Client: The target is UPF0102 protein A2Z12_06245, from unclassified Actinomycetota, and the binder is a nanobody. How does the starting design sit?

Target: MQASRRHLGAVGESVALGFLSRRGARLVARNLACPCGEIDLLVSVDGLLVAVEVKTRVGGDPADQFTVAKQRAMREAAASLHPRPDRVDLVTVRFDRSGATMRWIRSVL

Starting nanobody: QVQLQESGGGLVQPGGSLTLSCAASGYTFSDYSMGWFRQAPGKENEGVAAINPSGGITTYADSVKGRFTISRDNAKDTVYLRMNSLKPEDTAIYYCASSRRDFTLRREPDYWGQGTQVTVSS

Co-folded model of the target and the binder:
Amino acid sequence: MQASRRHLGAVGESVALGFLSRRGARLVARNLACPCGEIDLLVSVDGLLVAVEVKTRVGGDPADQFTVAKQRAMREAAASLHPRPDRVDLVTVRFDRSGATMRWIRSVL
Amino acid sequence: QVQLQESGGGLVQPGGSLTLSCAASGYTFSDYSMGWFRQAPGKENEGVAAINPSGGITTYADSVKGRFTISRDNAKDTVYLRMNSLKPEDTAIYYCASSRRDFTLRREPDYWGQGTQVTVSS
């Protein structure tokens, strides 16, 4: 089941990147493994450098996976980057029978 | 075959400086992130610094922030770690590492170097 979750997460990140790109974002880096955490996507949009957490789920609300512990790790990871991101956003990707539903939640931290 | 070879380690006094180099071969270096890891005696492997393929984004462990600088020269297929204000706690074997994706201080890198010893002692 771990391999299935990795595939789902990788697909979700690619879908999220496509969604962000259509909204003017340009990919700067992805899968940044920092000492205290990981940043899924780093994009440039509206003149800002934005760290993006991607949460993907089949069925239920993916935002439920953005726990307090994850938020703290994300804040520390973003603070460790040079240059430092201007903002941290959340993109949720919800898969169901009809496809994927994306939600872009700006400034979650 | 991919090879990563570190150099520049040695013995240095506290407060001193060293620059480590890691020469890469056998792959398209500019497509890979690079990182430095270290392992002190009796301790687990620790991510020290990482740099993305283009060199525009870096990250550092809290223990070395402000003292260490990672950089890369994609024309020479080489990554560097400039270490200033060295402390006895920095004594370790330092490893260069390479990953196809952007840098991974917490993930298993694709390739590891052989390591170079840095000893900080009076």

Consultant: Every structure and outcome here is computed, and none is measured. Numbering is sequential along each chain, not by antibody convention.

In the nanobody's CDR2 loop, Ile57 rests against target Val28, Leu42 and Pro83. Thr58 pairs backbones with target His82, and Thr59 hydrogen-bonds to target Ser80. In CDR3, Phe103 covers target Leu32 and Leu81, Leu105 pairs backbones with target Ala33, and Arg106 lies along target Cys34 and Pro35. Each mutant is compared with the baseline, the best design so far.

Client: What about Asp102 to Tyr with Arg107 to Gly in the nanobody?

Consultant: Asp102 touches target Arg30, and Arg107 forms a salt bridge with target Glu38. The pair is expected to hurt. No reliable binding arrangement emerges, perhaps because both replacements remove a charge that complements the target.

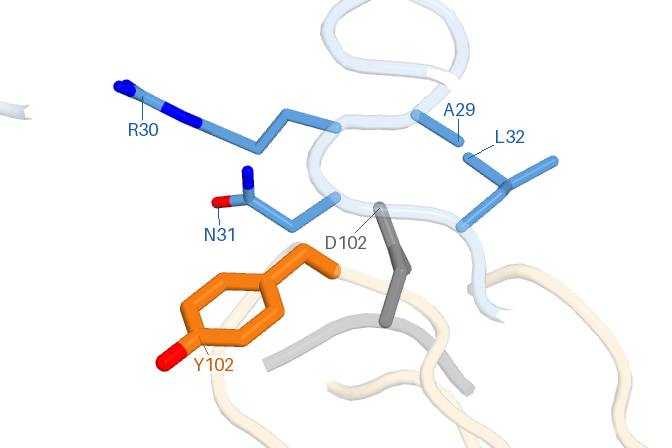
Asp102 to Tyr near target Arg30 and Asn31, with the old side chain gray, the new one orange and target residues blue. Here and below, any dashes link polar atoms that lie close in one sampled model; some don't hold up in repeat predictions, and the text doesn't count them.

Client: And Asn52 to Phe with Thr59 to Asp?

Consultant: Asn52 grazes target Val28, while Thr59 meets target Cys34 and Pro35 and bonds to Ser80. Predicted affinity is far lower, with no dependable placement. An added ring may crowd the interface, or a carboxylate may be costly to bury.

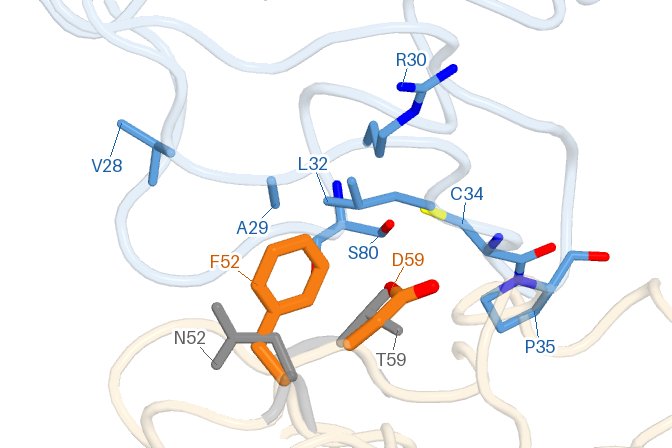
Asn52 to Phe and Thr59 to Asp, overlaid on the earlier pose near target Val28, Pro35 and Ser80.

Client: What happens with Leu105 to Ile and Pro109 to Met?

Consultant: Leu105 bonds to target Ala33 and touches Pro35, while Pro109 has no lasting target contact. This mutant is predicted to strengthen binding and becomes the baseline. Ile105 keeps the same contacts, and Met109 stays off the target. Nearby, Asp102 now meets target Asn31, and Phe103 gains a backbone bond with target Arg30. Either replacement may help by reshaping the loop.

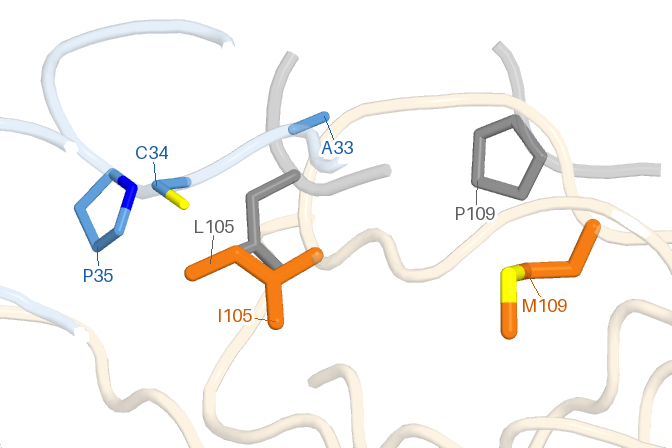
Leu105 to Ile and Pro109 to Met, with target Ala33, Cys34 and Pro35.

Client: How about Gly56 to Met with Arg106 to His?

Consultant: Gly56 skims target His82 and Pro83. In this baseline, Arg106 lies along target Ala33 through Pro35, bonds to the backbones of Cys34 and Gly37, and forms a salt bridge with Glu38. The change is computed to be unfavorable. Met56 reaches target Val28, but His106 keeps only target Ala33, and Phe103 loses its bond to target Arg30. Histidine probably lacks the reach and charge that arginine supplies.

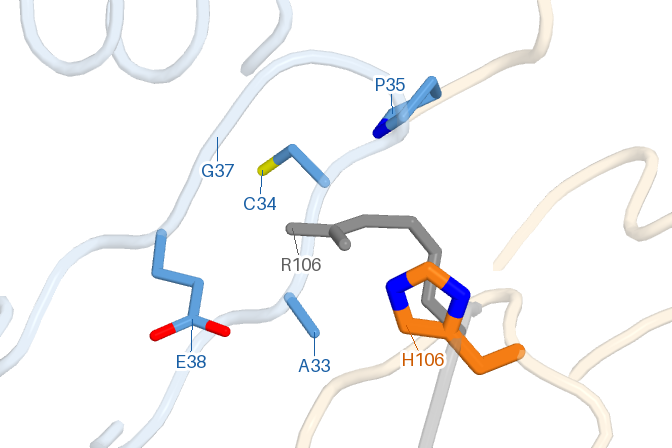
Arg106 to His beside target Ala33, Cys34 and Glu38.

Client: Suppose we take Ile57 to Gln and Arg106 to Leu?

Consultant: Ile57 sits among target Val28, Leu42, Leu49 and Pro83, and Arg106 pairs with target Glu38. This is strongly disfavored by the calculation, which finds no convincing fit. Glutamine may be too polar for that greasy patch, and leucine cannot form a salt bridge.

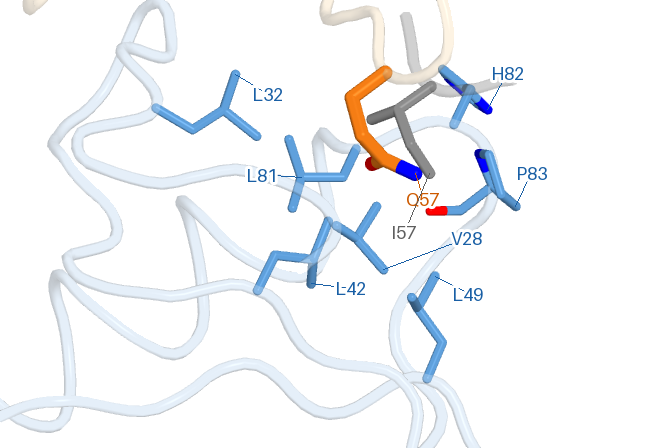
Ile57 to Gln among target Val28, Leu42, Leu49 and Pro83.

Client: And Thr104 to Ile with Arg106 to Thr?

Consultant: Thr104 only brushes target Ala33, whereas Arg106 bonds to target Cys34, Gly37 and Glu38. The pair is expected to hurt badly, leaving the binding geometry uncertain. Threonine is likely too short for arginine's bonds, though Ile104 may contribute.

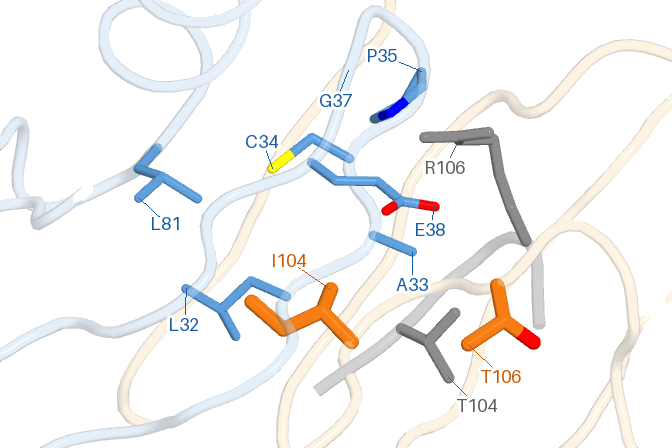
Thr104 to Ile and Arg106 to Thr near target Ala33 and Glu38.

Client: What of Ile57 to Thr with Asp102 to Asn?

Consultant: Ile57 covers the patch around target Leu42, and Asp102 hydrogen-bonds to target Asn31. Predicted affinity is much lower, and no trustworthy complex results. The shapes change modestly, so lost hydrophobic surface or lost charge may be responsible.

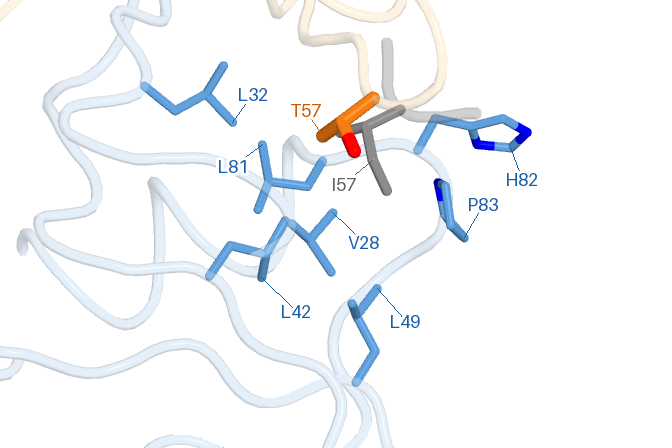
Ile57 to Thr facing target Val28, Leu42 and Pro83.

Client: How do Ile57 to Val and Thr59 to Ser fare?

Consultant: Ile57 occupies that same patch, and Thr59 bonds to target Ser80. They are predicted to weaken binding greatly, with no clear docking position. Each replacement removes just one carbon, which suggests a close fit at one or both sites.

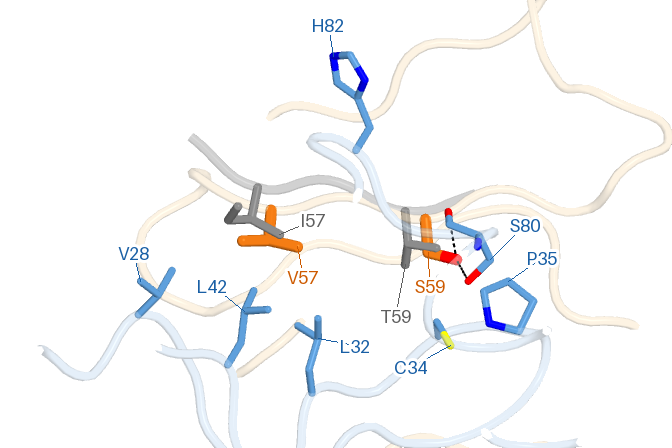
Ile57 to Val and Thr59 to Ser near target Val28, Leu42 and Ser80.

Client: And Thr58 to Asn with Arg106 to Tyr?

Consultant: Thr58 pairs backbones with target His82, and Arg106 reaches target Glu38. The mutant is computed to be highly unfavorable and cannot be placed reliably. A neutral, rigid ring is plausibly a poor substitute for arginine, but the part Asn58 plays is unresolved.

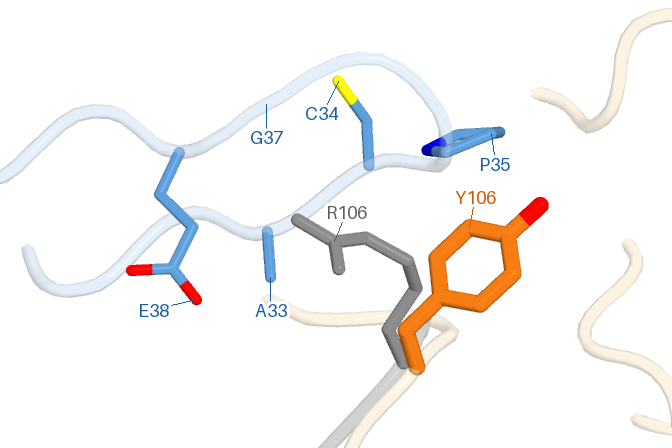
Arg106 to Tyr beside target Cys34, Gly37 and Glu38.

Client: What about Asp102 to Ser with Phe103 to Arg?

Consultant: Asp102 bonds to target Asn31, and Phe103 covers target Leu32 and Leu81. This is expected to hurt severely, and no credible arrangement appears. Putting a charge against two leucines is a likely cost.

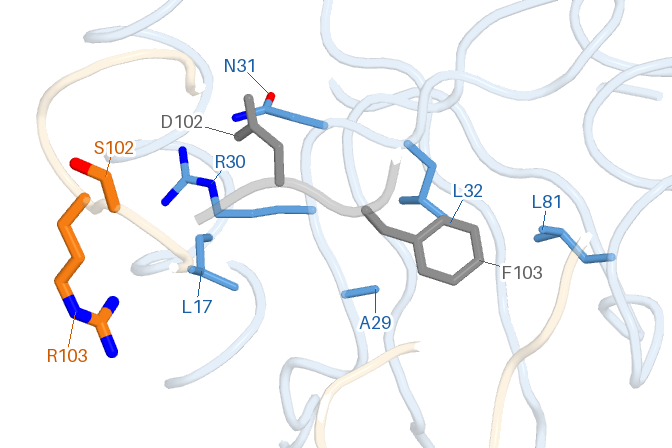
Asp102 to Ser and Phe103 to Arg, overlaid on the earlier pose near target Asn31, Leu32 and Leu81.

Client: And Pro53 to Arg with Thr58 to Ser?

Consultant: Pro53 makes no persistent target contact, and Thr58 has its backbone bond with target His82. The pair is favored by the calculation, so both join the baseline. Ser58 keeps that bond, and Arg53 finds no steady partner. In CDR3, Arg101 gains a bond to the backbone of target Asn31. Asp102 leaves target Asn31 for Ala29 and the Arg30 backbone, while Phe103 gives up its bond to target Arg30. Contacts at the replaced sites don't explain the gain.

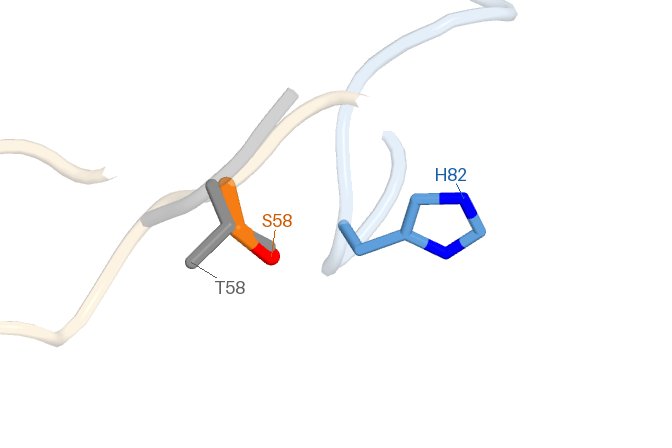
Thr58 to Ser beside target His82.

Client: From there, what about Ile57 to Thr with Asp102 to His?

Consultant: Ile57 touches target Val28, Leu42 and Pro83, and Asp102 meets target Ala29 and Arg30. Predicted affinity is far lower, without a dependable complex. Polarity in the hydrophobic patch and loss of the acid are both possible causes.

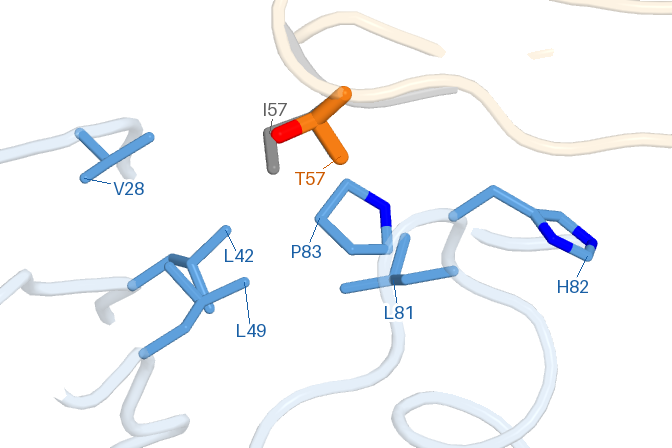
Ile57 to Thr, overlaid on the earlier pose near target Val28, Leu42 and Pro83.

Client: How about Ser58 to Thr with Ile105 to Thr?

Consultant: Ser58 bonds to target His82, while Ile105 bonds to target Ala33 and rests on Cys34 and Pro35. The mutant is strongly disfavored by the calculation. Both backbone bonds survive, and Thr105 adds a bond to target Ala33 but loses Cys34. Arg101 and Arg106 also lose their bonds to the target backbone. Nonpolar packing at 105 may matter more than an extra hydrogen bond.

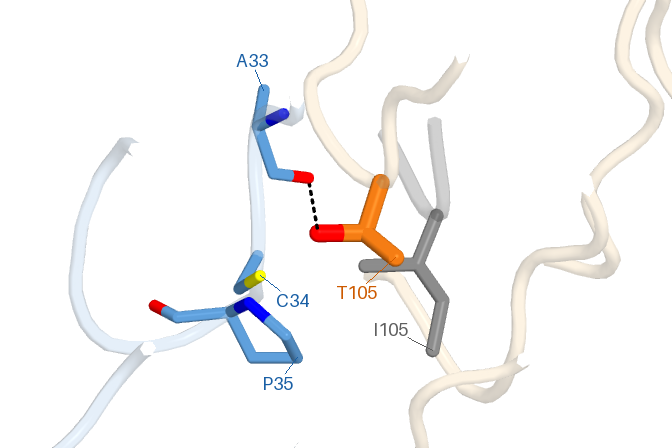
Ile105 to Thr against target Ala33, Cys34 and Pro35.

Client: And Thr104 to Gly with Arg106 to Pro?

Consultant: Thr104 grazes target Ala33, which Arg106 also touches while bonding to the backbone of target Cys34. These replacements are predicted to weaken binding sharply. Neither new residue holds a target contact, Phe103 and Ile105 lose their backbone bonds with target Ala33, and Phe103 leaves target Leu81. Flexible glycine and constrained proline probably disrupt the loop's pairing with the target strand.

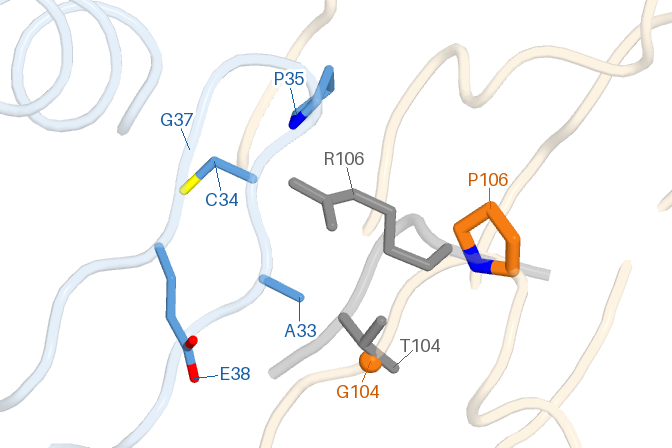
Thr104 to Gly and Arg106 to Pro near target Ala33, Cys34 and Glu38.

Client: What do Asp102 to Ser and Phe103 to Arg do on this baseline?

Consultant: Asp102 now sits at target Ala29 and Arg30, and Phe103 against target Leu32, Cys34 and Leu81. The pair is again computed to be very unfavorable, with no reliable fit. The same mismatch of charge and nonpolar surface may apply.

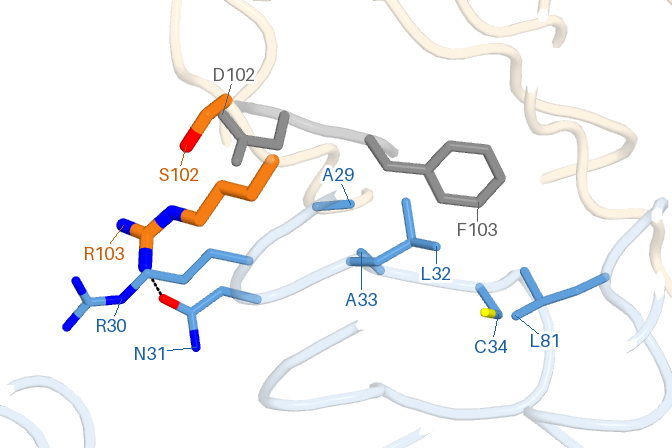
Asp102 to Ser and Phe103 to Arg near target Arg30, Leu32 and Leu81.

Client: Suppose we take Ile57 to Val and Ile105 to Leu?

Consultant: Ile57 spans target Val28, Leu42 and Pro83, and Ile105 covers target Cys34 and Pro35. This is expected to hurt considerably. Val57 retains only target Leu42. Leu105 keeps its backbone bond but loses target Cys34, and Arg101 releases target Asn31. Both size and branching seem to count.

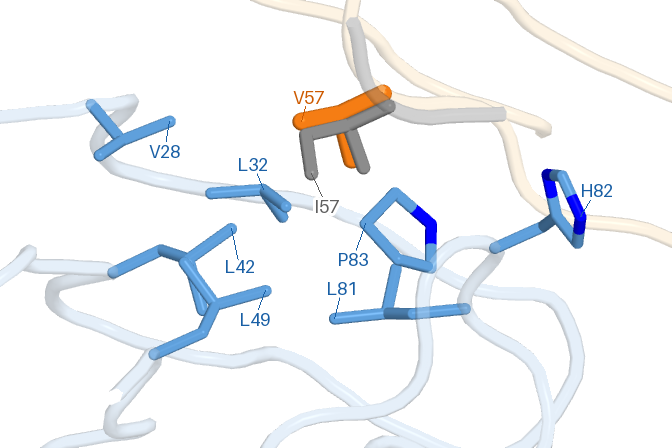
Ile57 to Val among target Val28, Leu42 and Pro83.

Client: And Gly56 to Phe with Ser58 to Gln?

Consultant: Gly56 hardly reaches target His82 and Pro83, and Ser58 pairs backbones with that histidine. Predicted affinity is higher, and both replacements carry forward. Phe56 lies against target Leu49 and Pro83, and Gln58 preserves the backbone bond, though Ile57 loses target Val28. The ring plausibly extends the hydrophobic contact, but its effect cannot be separated from that of Gln58.

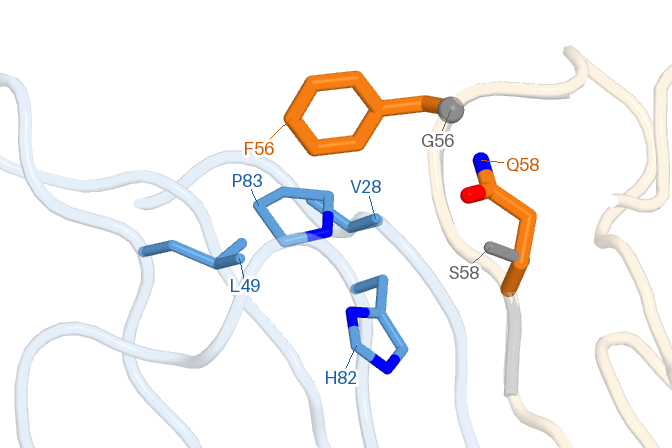
Gly56 to Phe and Ser58 to Gln near target Leu49, His82 and Pro83.

Client: What about Asp102 to Asn with Thr104 to Asp?

Consultant: Asp102 touches target Ala29 and bonds to the Arg30 backbone, while Thr104 skims target Ala33. The mutant is heavily disfavored by the calculation. Asn102 only brushes target Arg30 and Asn31, Asp104 settles against target Ala33, and Thr59 loses target Pro35. An acid at 104 apparently cannot stand in for one at 102.

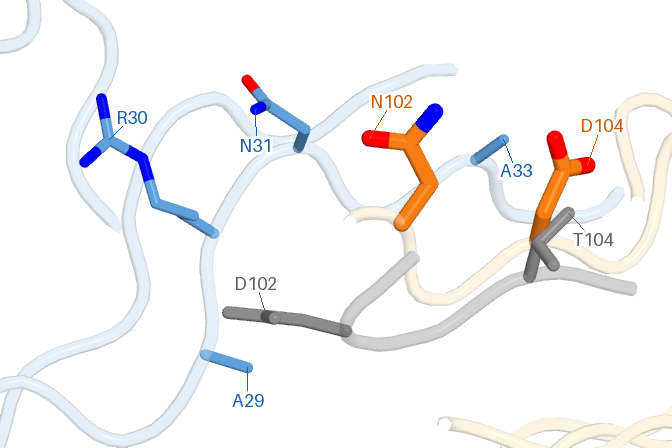
Asp102 to Asn and Thr104 to Asp near target Arg30, Asn31 and Ala33.

Client: And Phe103 to Gly with Ile105 to Met?

Consultant: Phe103 covers target Leu32 and Leu81, Ile105 covers target Cys34 and Pro35, and both pair backbones with target Ala33. The change is predicted to weaken binding substantially. Gly103 scarcely meets the target, and Met105 keeps only target Pro35. Ile57 regains target Val28, but Asp102 loses its bond to target Arg30, and Arg106 its salt bridge with target Glu38. Losing this packing probably loosens the whole loop.

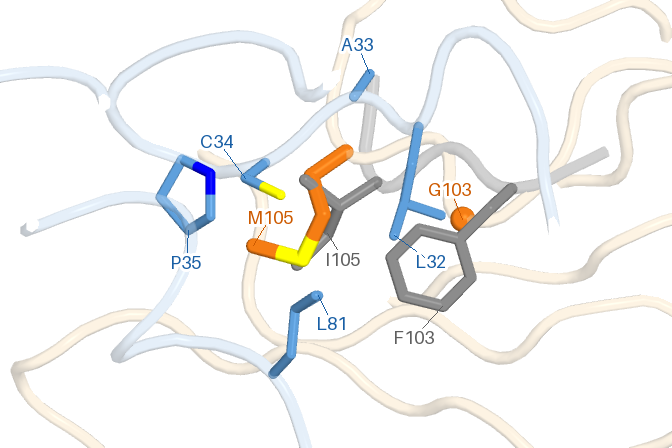
Phe103 to Gly and Ile105 to Met near target Leu32, Pro35 and Leu81.

Client: Which design is best overall?

Consultant: It carries Pro53 to Arg, Gly56 to Phe, Thr58 to Gln, Leu105 to Ile and Pro109 to Met. Its predicted affinity is far higher than the starting design's, and its interface is modelled with confidence.

Final nanobody: QVQLQESGGGLVQPGGSLTLSCAASGYTFSDYSMGWFRQAPGKENEGVAAINRSGFIQTYADSVKGRFTISRDNAKDTVYLRMNSLKPEDTAIYYCASSRRDFTIRREMDYWGQGTQVTVSS

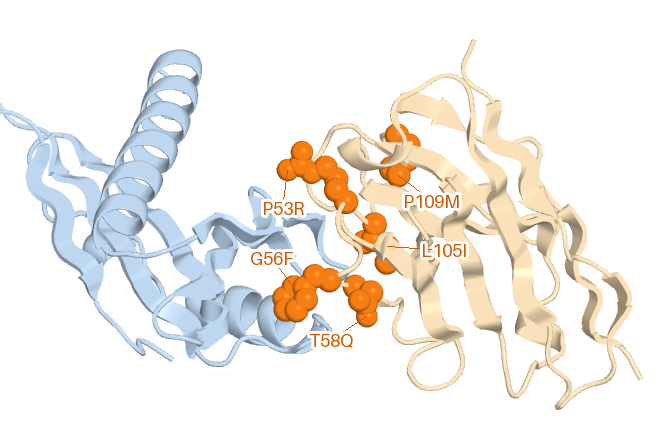
The whole final complex, with the target pale blue, the binder pale orange and side chains that differ from the start as orange spheres.

Client: So what does this target want from a binder?

Consultant: The predictions favor close hydrophobic packing around backbone hydrogen bonds, although paired replacements make each single-site preference an inference. In CDR2, they favor Phe56 and Ile57 over target Leu42, Leu49, Leu81 and Pro83, with Thr59 bonding to target Ser80. Position 58 holds target His82 through its backbone, whether it is threonine, serine or glutamine.

In CDR3, they favor aromatic Phe103 on target Leu32 and Leu81, and branched Ile105 on target Cys34 and Pro35, both pairing backbones with target Ala33. Charged residues flank them: Arg101 at the backbone of target Asn31, Asp102 beside target Arg30, and Arg106 reaching target Glu38.

The predictions argue against smaller or polar residues at 57, removing the acid at 102 or the ring at 103, replacing Arg106, and putting glycine or proline where the loop follows the target strand. Even conservative replacements in the packed positions can come with a large predicted cost.